Scientist: A binder at this site faces exposed hydrophobic side chains on strands, polar backbone groups in loops, and charges of both signs nearby. Any polar group it buries needs a partner to replace the water lost. The target is the DNA repair protein MmcB-related protein from Alphaproteobacteria, possibly a single domain of it.

The target sequence is: MKHNRNKFLFEKELPIVGQFGAEDITRGVCRYLWSLGYSPLTEFKLTSNRRVDVMGLNSKGFYIVIEVKSSVADFRSDDKWRDYLPFADQMYFAVANGFPIEILPEECGLMIADAYNAAILREAKIVRVNAARRKTQHVQFAKTAASRLYRMDDPRY

The starting minibinder, of 65 residues, is: MTDEEREAFVDAAVEEIEDLGITDPEFPNFVRWMFRNAPADQLEREAAAMMERVRKEAARRRRLQ

Structure prediction before any mutation:
């Protein structure tokens, strides 16, 4: 058997380098985070009402924020990632191979990703989320996860 | 390109990454997997892009030490 109809709806062929969009990179990042013991949520809304591309939580209550950039234009338009820093114990940018990494902030970590996995090229420094914010964020993460699960489990409404 | 030529090319690139000693042990495995799945006509371009990023990061780390 080669690859049959994938159980997880994977592409039969990998995209060509430079063709990975934000959704592809996000998938690879989430798989990588899972392998490291993080539970990821995509499009996570912070209590500041900003939305991060990926928020990961591990068993130590540690938060990792991943900002996905699929094009140079996405990055150059603003500095919104600075607003994420108080909510992240570590902050990474995730990009596909070929992205010009020199334009990314050096104070953040860097992951290289494809549609199936990711790996850390530059380790992010650790800046602890303050204790009060961490407590509030645990509630927000749990409510977000529970709400998404409930919608999957009770599609009538 | 033969399977043997492809594997030799991939091994050489991964060896350079390992020799630079700046990445987690998982990173060379990720690169090997990515290169093995690359279309043959894209492999040299994909490898050049990766090596450029890894060498730039190695240089950055030396600059900051």
């Amino acid at each position: 058997m080669k690859h049959n109809r994938n159980k997880f709806l994977f592409e039969k062929e990998l995209p060509i380098v430079g063709q990975f969009g934000a959704e592809d990179i996000t998938r690879g990042v989430c798989r990588y985070l899972w392998s490291l013991g993080y539970s990821p949520l995509t499009e996570f809304k912070l209590t500041s009402n900003r939305r991060v591309d990926v928020m990961g939580l591990n068993s130590k209550g540690f938060y990792i924020v991943i900002e996905v950039k699929s094009s140079v234009a996405d990055f150059r338009s603003d500095d919104k990632w600075r607003d994420y820093l108080p909510f992240a114990d570590q902050m990474y940018f995730a990009v596909a191979n070929g992205f010009p990494i020199e334009i990314l902030p050096e104070e953040c970590g860097l992951m290289i990703a494809d549609a199936y996995n990711a790996a850390i090229l530059r380790e992010a420094k650790i800046v602890r989320v303050n204790a009060a914010r961490r407590k509030t964020q645990h509630v927000q993460f749990a409510k977000t996860a529970a709400s998404r699960l409930y919608r999957m489990d009770d599609p009538r409404y | 390109m033969t399977d043997e030529e492809r594997e030799a090319f991939v091994d050489a690139a991964v060896e350079e990454i390992e020799d630079l000693g700046i990445t987690d042990p998982e990173f060379p495995n990720f690169v090997r997997w990515m290169f093995r799945n690359a279309p043959a006509d894209q492999l040299e371009r994909e490898a050049a892009a990766m090596m450029e990023r890894v060498r730039k990061e190695a240089a950055r780390r030396r600059r900051l030490q």

Colleague: Every structure and binding effect here is inferred by computation, and none is observed. Each mutant is built on the running best and compared with it.

Scientist: What does Glu46Phe, in the binder's third helix, do?

Colleague: It is predicted to bind far worse. Glu46 rests against target Val17, and its backbone hydrogen-bonds to target Asn97. With phenylalanine, the binder cannot be placed reliably, so a bulky ring may be a poor fit beside this polar contact.

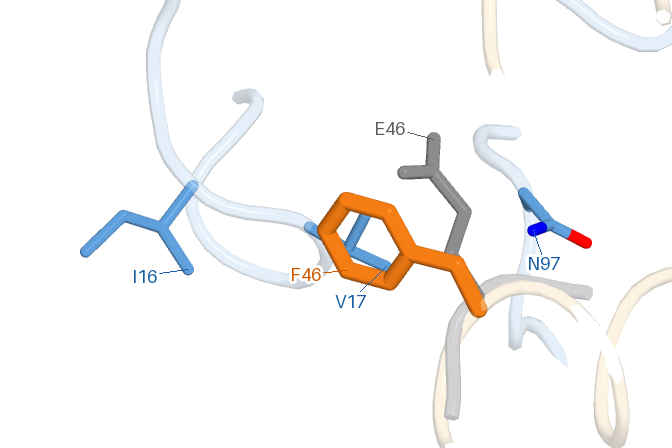
Glu46Phe is laid onto the earlier pose, with the old side chain gray, the new one orange, and target Ile16, Val17 and Asn97 blue. The close-ups each come from a single predicted structure, whose polar contacts are dashed; the text goes by what most predictions agree on, which may be fewer bonds.

Scientist: And Glu46Gln?

Colleague: That is predicted to be helpful, and it becomes the running best. Glutamine keeps the backbone bond to target Asn97 but leaves target Val17. Elsewhere, binder Asp24 is no longer near the like charge of target Glu123. A neutral side chain of similar size may cost less to shield from water.

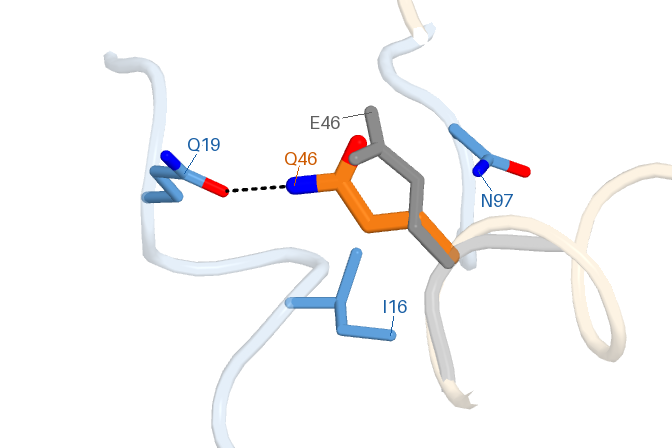
Glu46Gln is shown near target Ile16, Gln19 and Asn97, with the old binder laid onto the new pose.

Scientist: What about Met34Asn/Met50Gln, in the second and third helices?

Colleague: Computed binding goes down sharply. Both methionines lie against target Asn97, and Met34 also meets target Asp114. The mutant has no dependable pose. Amides probably replace that flexible, nonpolar packing poorly, though the two effects cannot be separated.

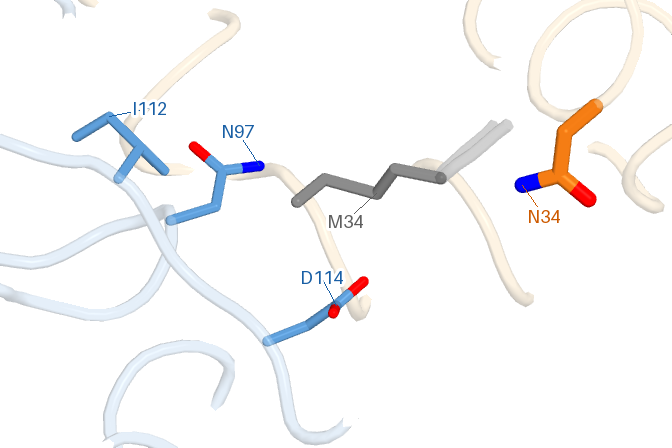
Met34Asn is laid onto the earlier pose beside target Asn97, Ile112 and Asp114.

Scientist: How does Phe30Asp, in the second helix, fare?

Colleague: The calculation strongly disfavors it. The ring covers target Ile112, Ala113, Asn117, Ala118 and Ala119, and with aspartate no convincing complex emerges. A short carboxylate would likely leave this largely nonpolar patch uncovered while bringing a charge against it.

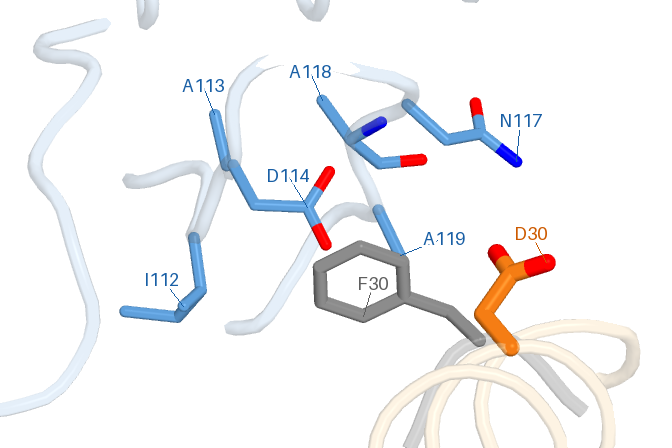
Phe30Asp is laid onto the earlier pose among target Ile112, Ala113, Asn117, Ala118 and Ala119.

Scientist: What happens with Arg45Lys/Glu57Gln, both in the third helix?

Colleague: This is expected to be a weaker binder. Gln57 still lies against target Leu121 and Arg122 but loses glutamate's salt bridge to Arg122. Lys45 settles against target Ile16, which arginine only grazes. The pose shifts, with binder Asp24 bonding to the backbone of target Ile120 and binder Arg60 exchanging packing for a salt bridge with target Glu106. The charge lost at 57 is a plausible cause, but is not isolated.

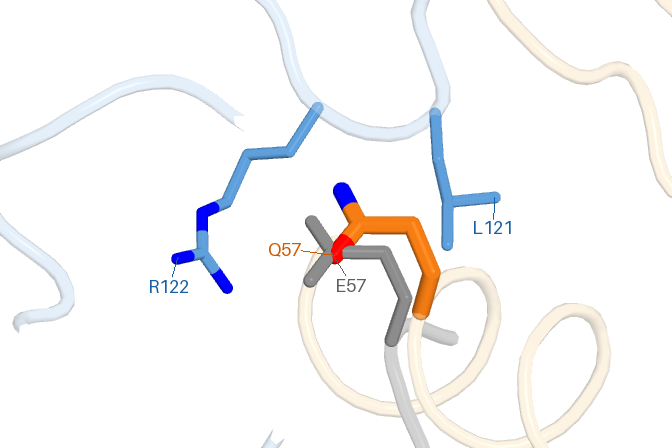
Glu57Gln is shown with target Leu121 and Arg122.

Scientist: And Phe30Asn/Arg53Ile, spanning the second and third helices?

Colleague: Together they are predicted to be very harmful. Of the ring's broad patch, Asn30 retains only target Ala119. Arg53 hydrogen-bonds to the backbone of target Gly98 and Phe99, which an isoleucine side chain cannot do. In a shifted pose, Ile53 instead contacts target Asn97, Ile101 and Ile112. Either loss could account for the result.

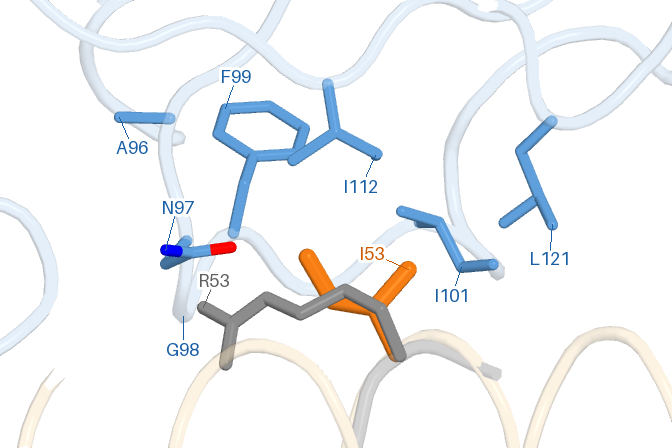
Arg53Ile is shown near target Asn97, Gly98, Phe99, Ile101 and Ile112, with the old binder laid onto the new pose.

Scientist: What comes of Glu57Asp/Arg61Glu, along the third helix?

Colleague: It is predicted to bind much worse, with no reliable placement. In the running best, Glu57 pairs with target Arg122, and Arg61 donates a hydrogen bond to the backbone of target Leu121. Aspartate may be too short for the first role, and glutamate lacks a donor for the second.

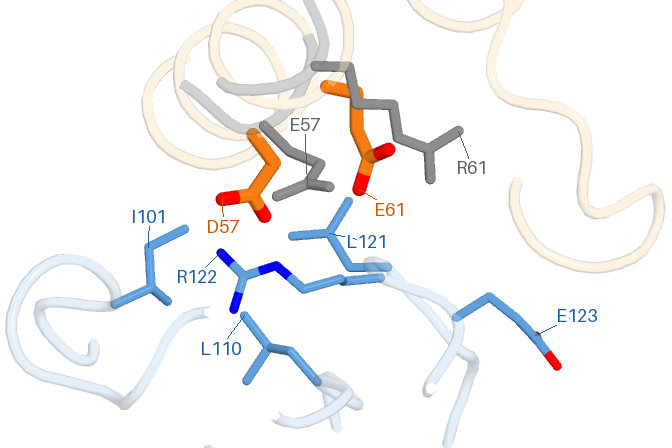
Glu57Asp/Arg61Glu is laid onto the earlier pose near target Leu121, Arg122 and Glu123.

Scientist: How about Arg60Ala, in the same helix?

Colleague: Computed binding goes down. Arg60 lies against target Glu106 and Arg122, despite sharing the latter's charge, whereas alanine makes no lasting contact. Binder Asp24 also returns near target Glu123. The packing of a large side chain seems to outweigh the repulsion.

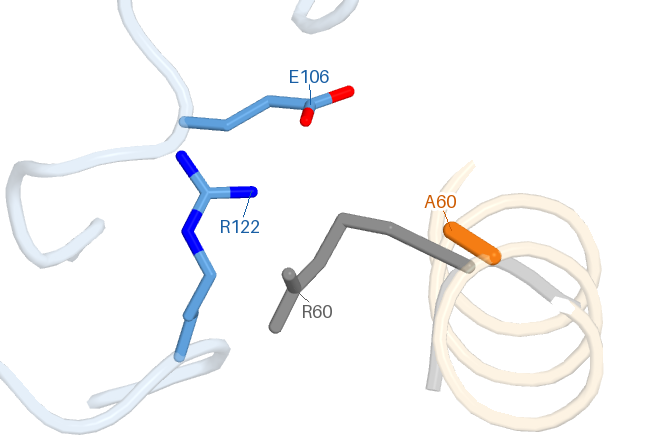
Arg60Ala is shown with target Glu106 and Arg122.

Scientist: What does Phe27Val/Glu52Met do?

Colleague: The pair is heavily disfavored by the calculation, and its binding position is uncertain. Phe27, in the second helix, covers target Ile112, Ala119, Ile120 and Leu121, while Glu52, in the third, has no regular partner on the target. Valine's smaller hydrophobic surface is therefore the likelier cause, although methionine could contribute.

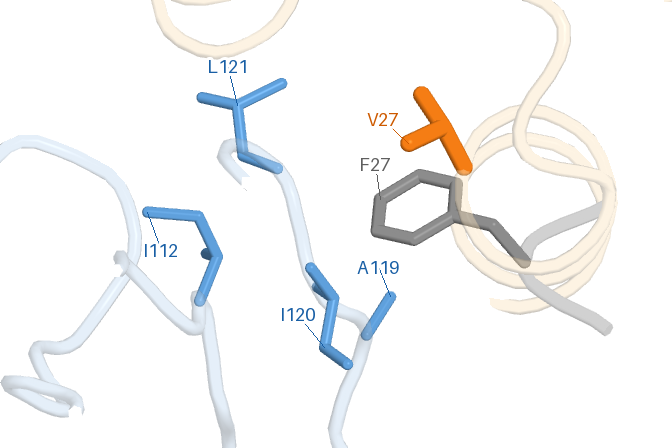
Phe27Val is shown with target Ile112, Ala119, Ile120 and Leu121.

Scientist: And Asp24Ser/Gln46Glu, which changes a binder loop and restores the original residue at 46?

Colleague: That mutant is predicted to bind worse. Asp24 only brushes target Tyr32 and Ile120, while Ser24 sits against Ile120 and bonds to its backbone. Glu46 adds a side-chain hydrogen bond to target Asn97, and binder Glu26 gains one to target Tyr32. These gains do not explain the decline, though it agrees with the earlier preference for glutamine.

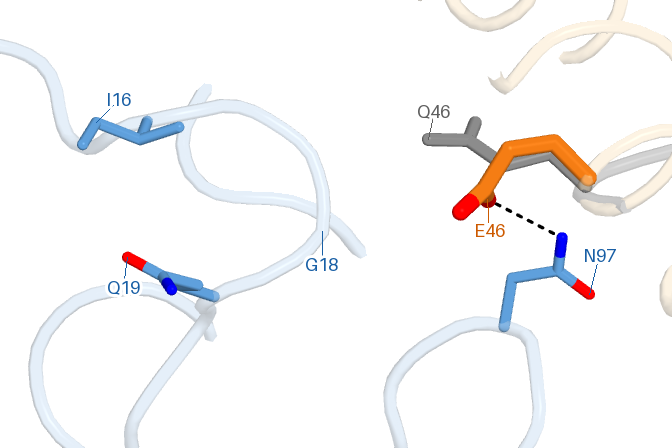
Gln46Glu is shown with target Ile16, Gly18, Gln19 and Asn97.

Scientist: What about Gln46Arg/Arg60Tyr?

Colleague: A far weaker binder is expected. The running best has Gln46's backbone bonded to target Asn97 and Arg60 against target Glu106 and Arg122, but the mutant offers no trustworthy pose for comparison. Excess bulk at 46 would fit the phenylalanine result, without ruling out a role for tyrosine.

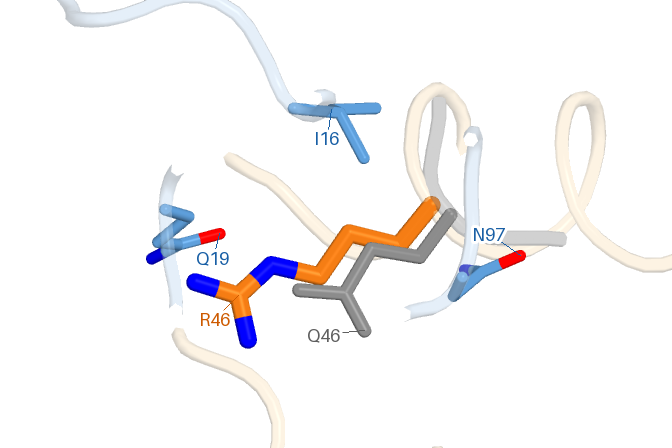
Gln46Arg is shown with target Ile16, Gln19 and Asn97.

Scientist: How does Arg60Trp fare?

Colleague: It is predicted to be harmless, with no clear gain, so Arg60 stays. Tryptophan keeps the packing against target Glu106 and Arg122 and hydrogen-bonds to Glu106. Binder Ile22 and Asp24 also pick up target Leu121 and Ile120, respectively. Taken with alanine, this suggests that size matters more than positive charge here.

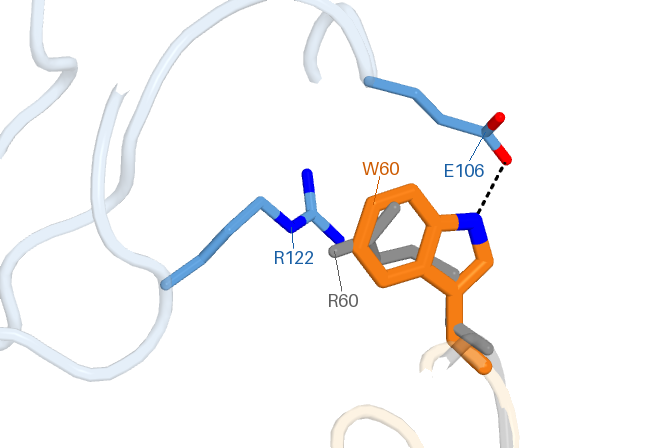
Arg60Trp is shown with target Glu106 and Arg122.

Scientist: What happens with Arg53Gln/Lys56Ala, in the third helix?

Colleague: Computed binding goes up, and both mutations join the running best. Gln53 bonds to the backbone of target Ala96 and Phe99, where arginine uses Gly98 and Phe99, and adds packing against target Asn97. Ala56 gives up lysine's salt bridge to target Glu102 but nestles against that residue and target Ile101. Shorter side chains may fit this surface more snugly, though neither mutation can be credited alone.

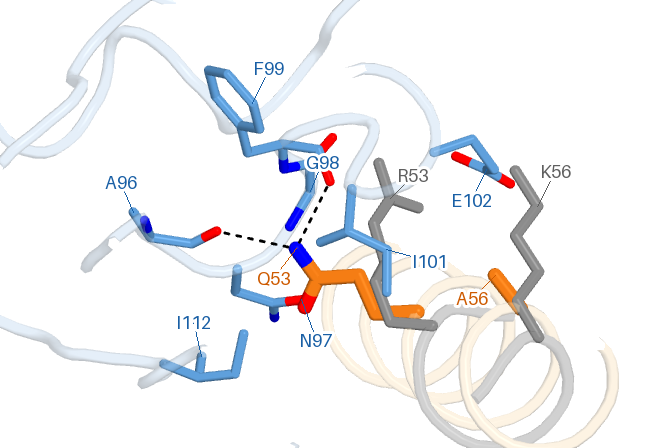
Arg53Gln/Lys56Ala is shown with target Ala96, Asn97, Gly98, Phe99, Ile101 and Glu102.

Scientist: And Pro28Leu/Trp33Arg, in the second helix?

Colleague: The calculation favors it, making it the running best. Neither proline nor leucine at 28 holds a target contact. Trp33 has none either, Arg33 just grazes target Asn117, and binder Phe27 loses touch with target Ile120. The contacts do not account for the gain. Leucine might steady the helix, or arginine might suit an exposed position.

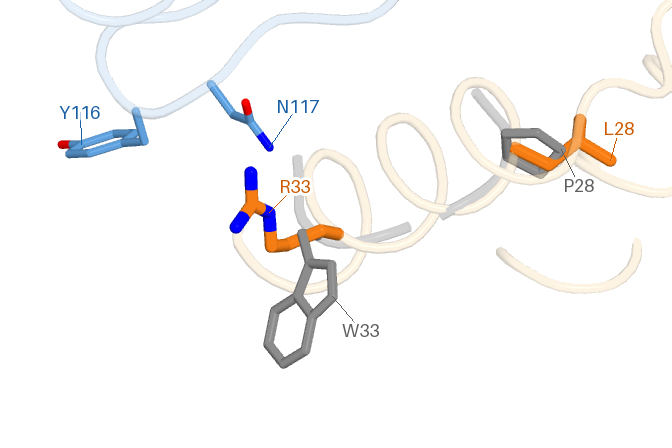
Pro28Leu/Trp33Arg is shown with target Tyr116 and Asn117.

Scientist: What does Arg45Ile/Glu57Asp do?

Colleague: It is predicted to be severely harmful. The binder adopts a different pose, in which position 45 skims target Ile101 instead of Ile16. Asp57 loses glutamate's packing against target Leu121 and Arg122, along with the salt bridge. Both mutants carrying Asp57 fare badly, suggesting that reach matters as well as charge, although each has a second mutation.

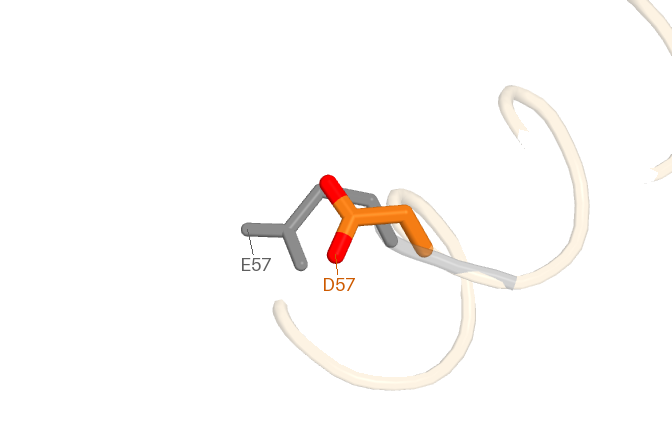
Glu57Asp is shown with the old binder laid onto the new pose and no target residue near enough to draw.

Scientist: How about Glu26Met/Phe30His, in the second helix?

Colleague: Computed binding is about level, so the running best stands. Met26 replaces a hydrogen bond to target Tyr32 with packing. His30 still covers target Asn117, Ala118 and Ala119, and trades the rest of phenylalanine's packing for a hydrogen bond to the backbone of target Ile112. A polar ring seems acceptable here, unless the two mutations offset each other.

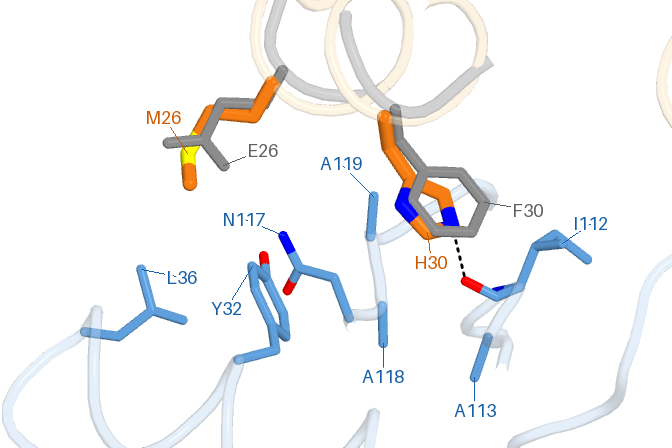
Glu26Met/Phe30His is shown with target Tyr32, Ile112, Asn117, Ala118 and Ala119.

Scientist: Which design is best overall?

Colleague: The one carrying Pro28Leu/Trp33Arg/Glu46Gln/Arg53Gln/Lys56Ala. It is predicted to bind far better than the start, and its interface is modelled with confidence.

Its sequence is: MTDEEREAFVDAAVEEIEDLGITDPEFLNFVRRMFRNAPADQLERQAAAMMEQVRAEAARRRRLQ

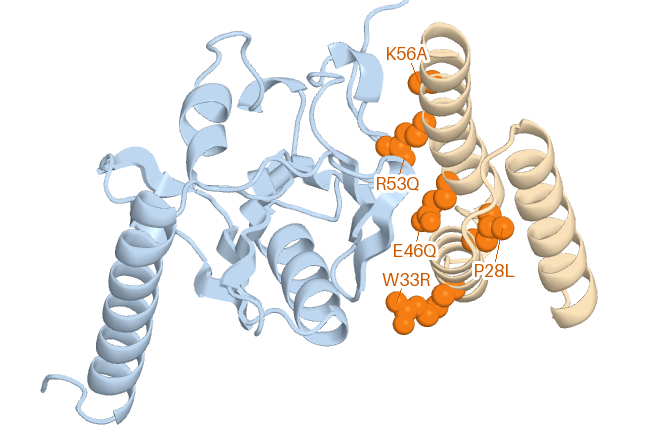
The whole final complex is shown with the target pale blue, the binder pale orange, and side chains that differ from the start as orange spheres.

Scientist: So what does this target want from a binder?

Colleague: The predictions favor rings at binder positions 27 and 30, over the target strands bearing Ile112 and Ala119. Phenylalanine serves at both, and histidine may do at 30. Around target Asn97, they favor methionines at binder positions 34 and 50 and neutral glutamine at 46. Glutamine at 53, bonding to the target backbone, is favored together with a small alanine at 56.

Farther along the binder, they favor glutamate at 57, reaching target Arg122, and a large side chain at 60, either arginine or tryptophan. Binder Arg61 bonds to the backbone of target Leu121, and binder Arg63 pairs with target Glu106, though neither is tested alone. Binder Leu28 and Arg33 are favored as a pair despite hardly meeting the target.

The calculations argue most directly against aspartate at 30, phenylalanine at 46 and alanine at 60. Paired mutations also caution against shrinking 27, putting asparagine at 30 or isoleucine at 53, making both methionines polar, placing arginine at 46, and shortening or neutralizing 57. Extra hydrogen bonds alone do not ensure better predicted binding.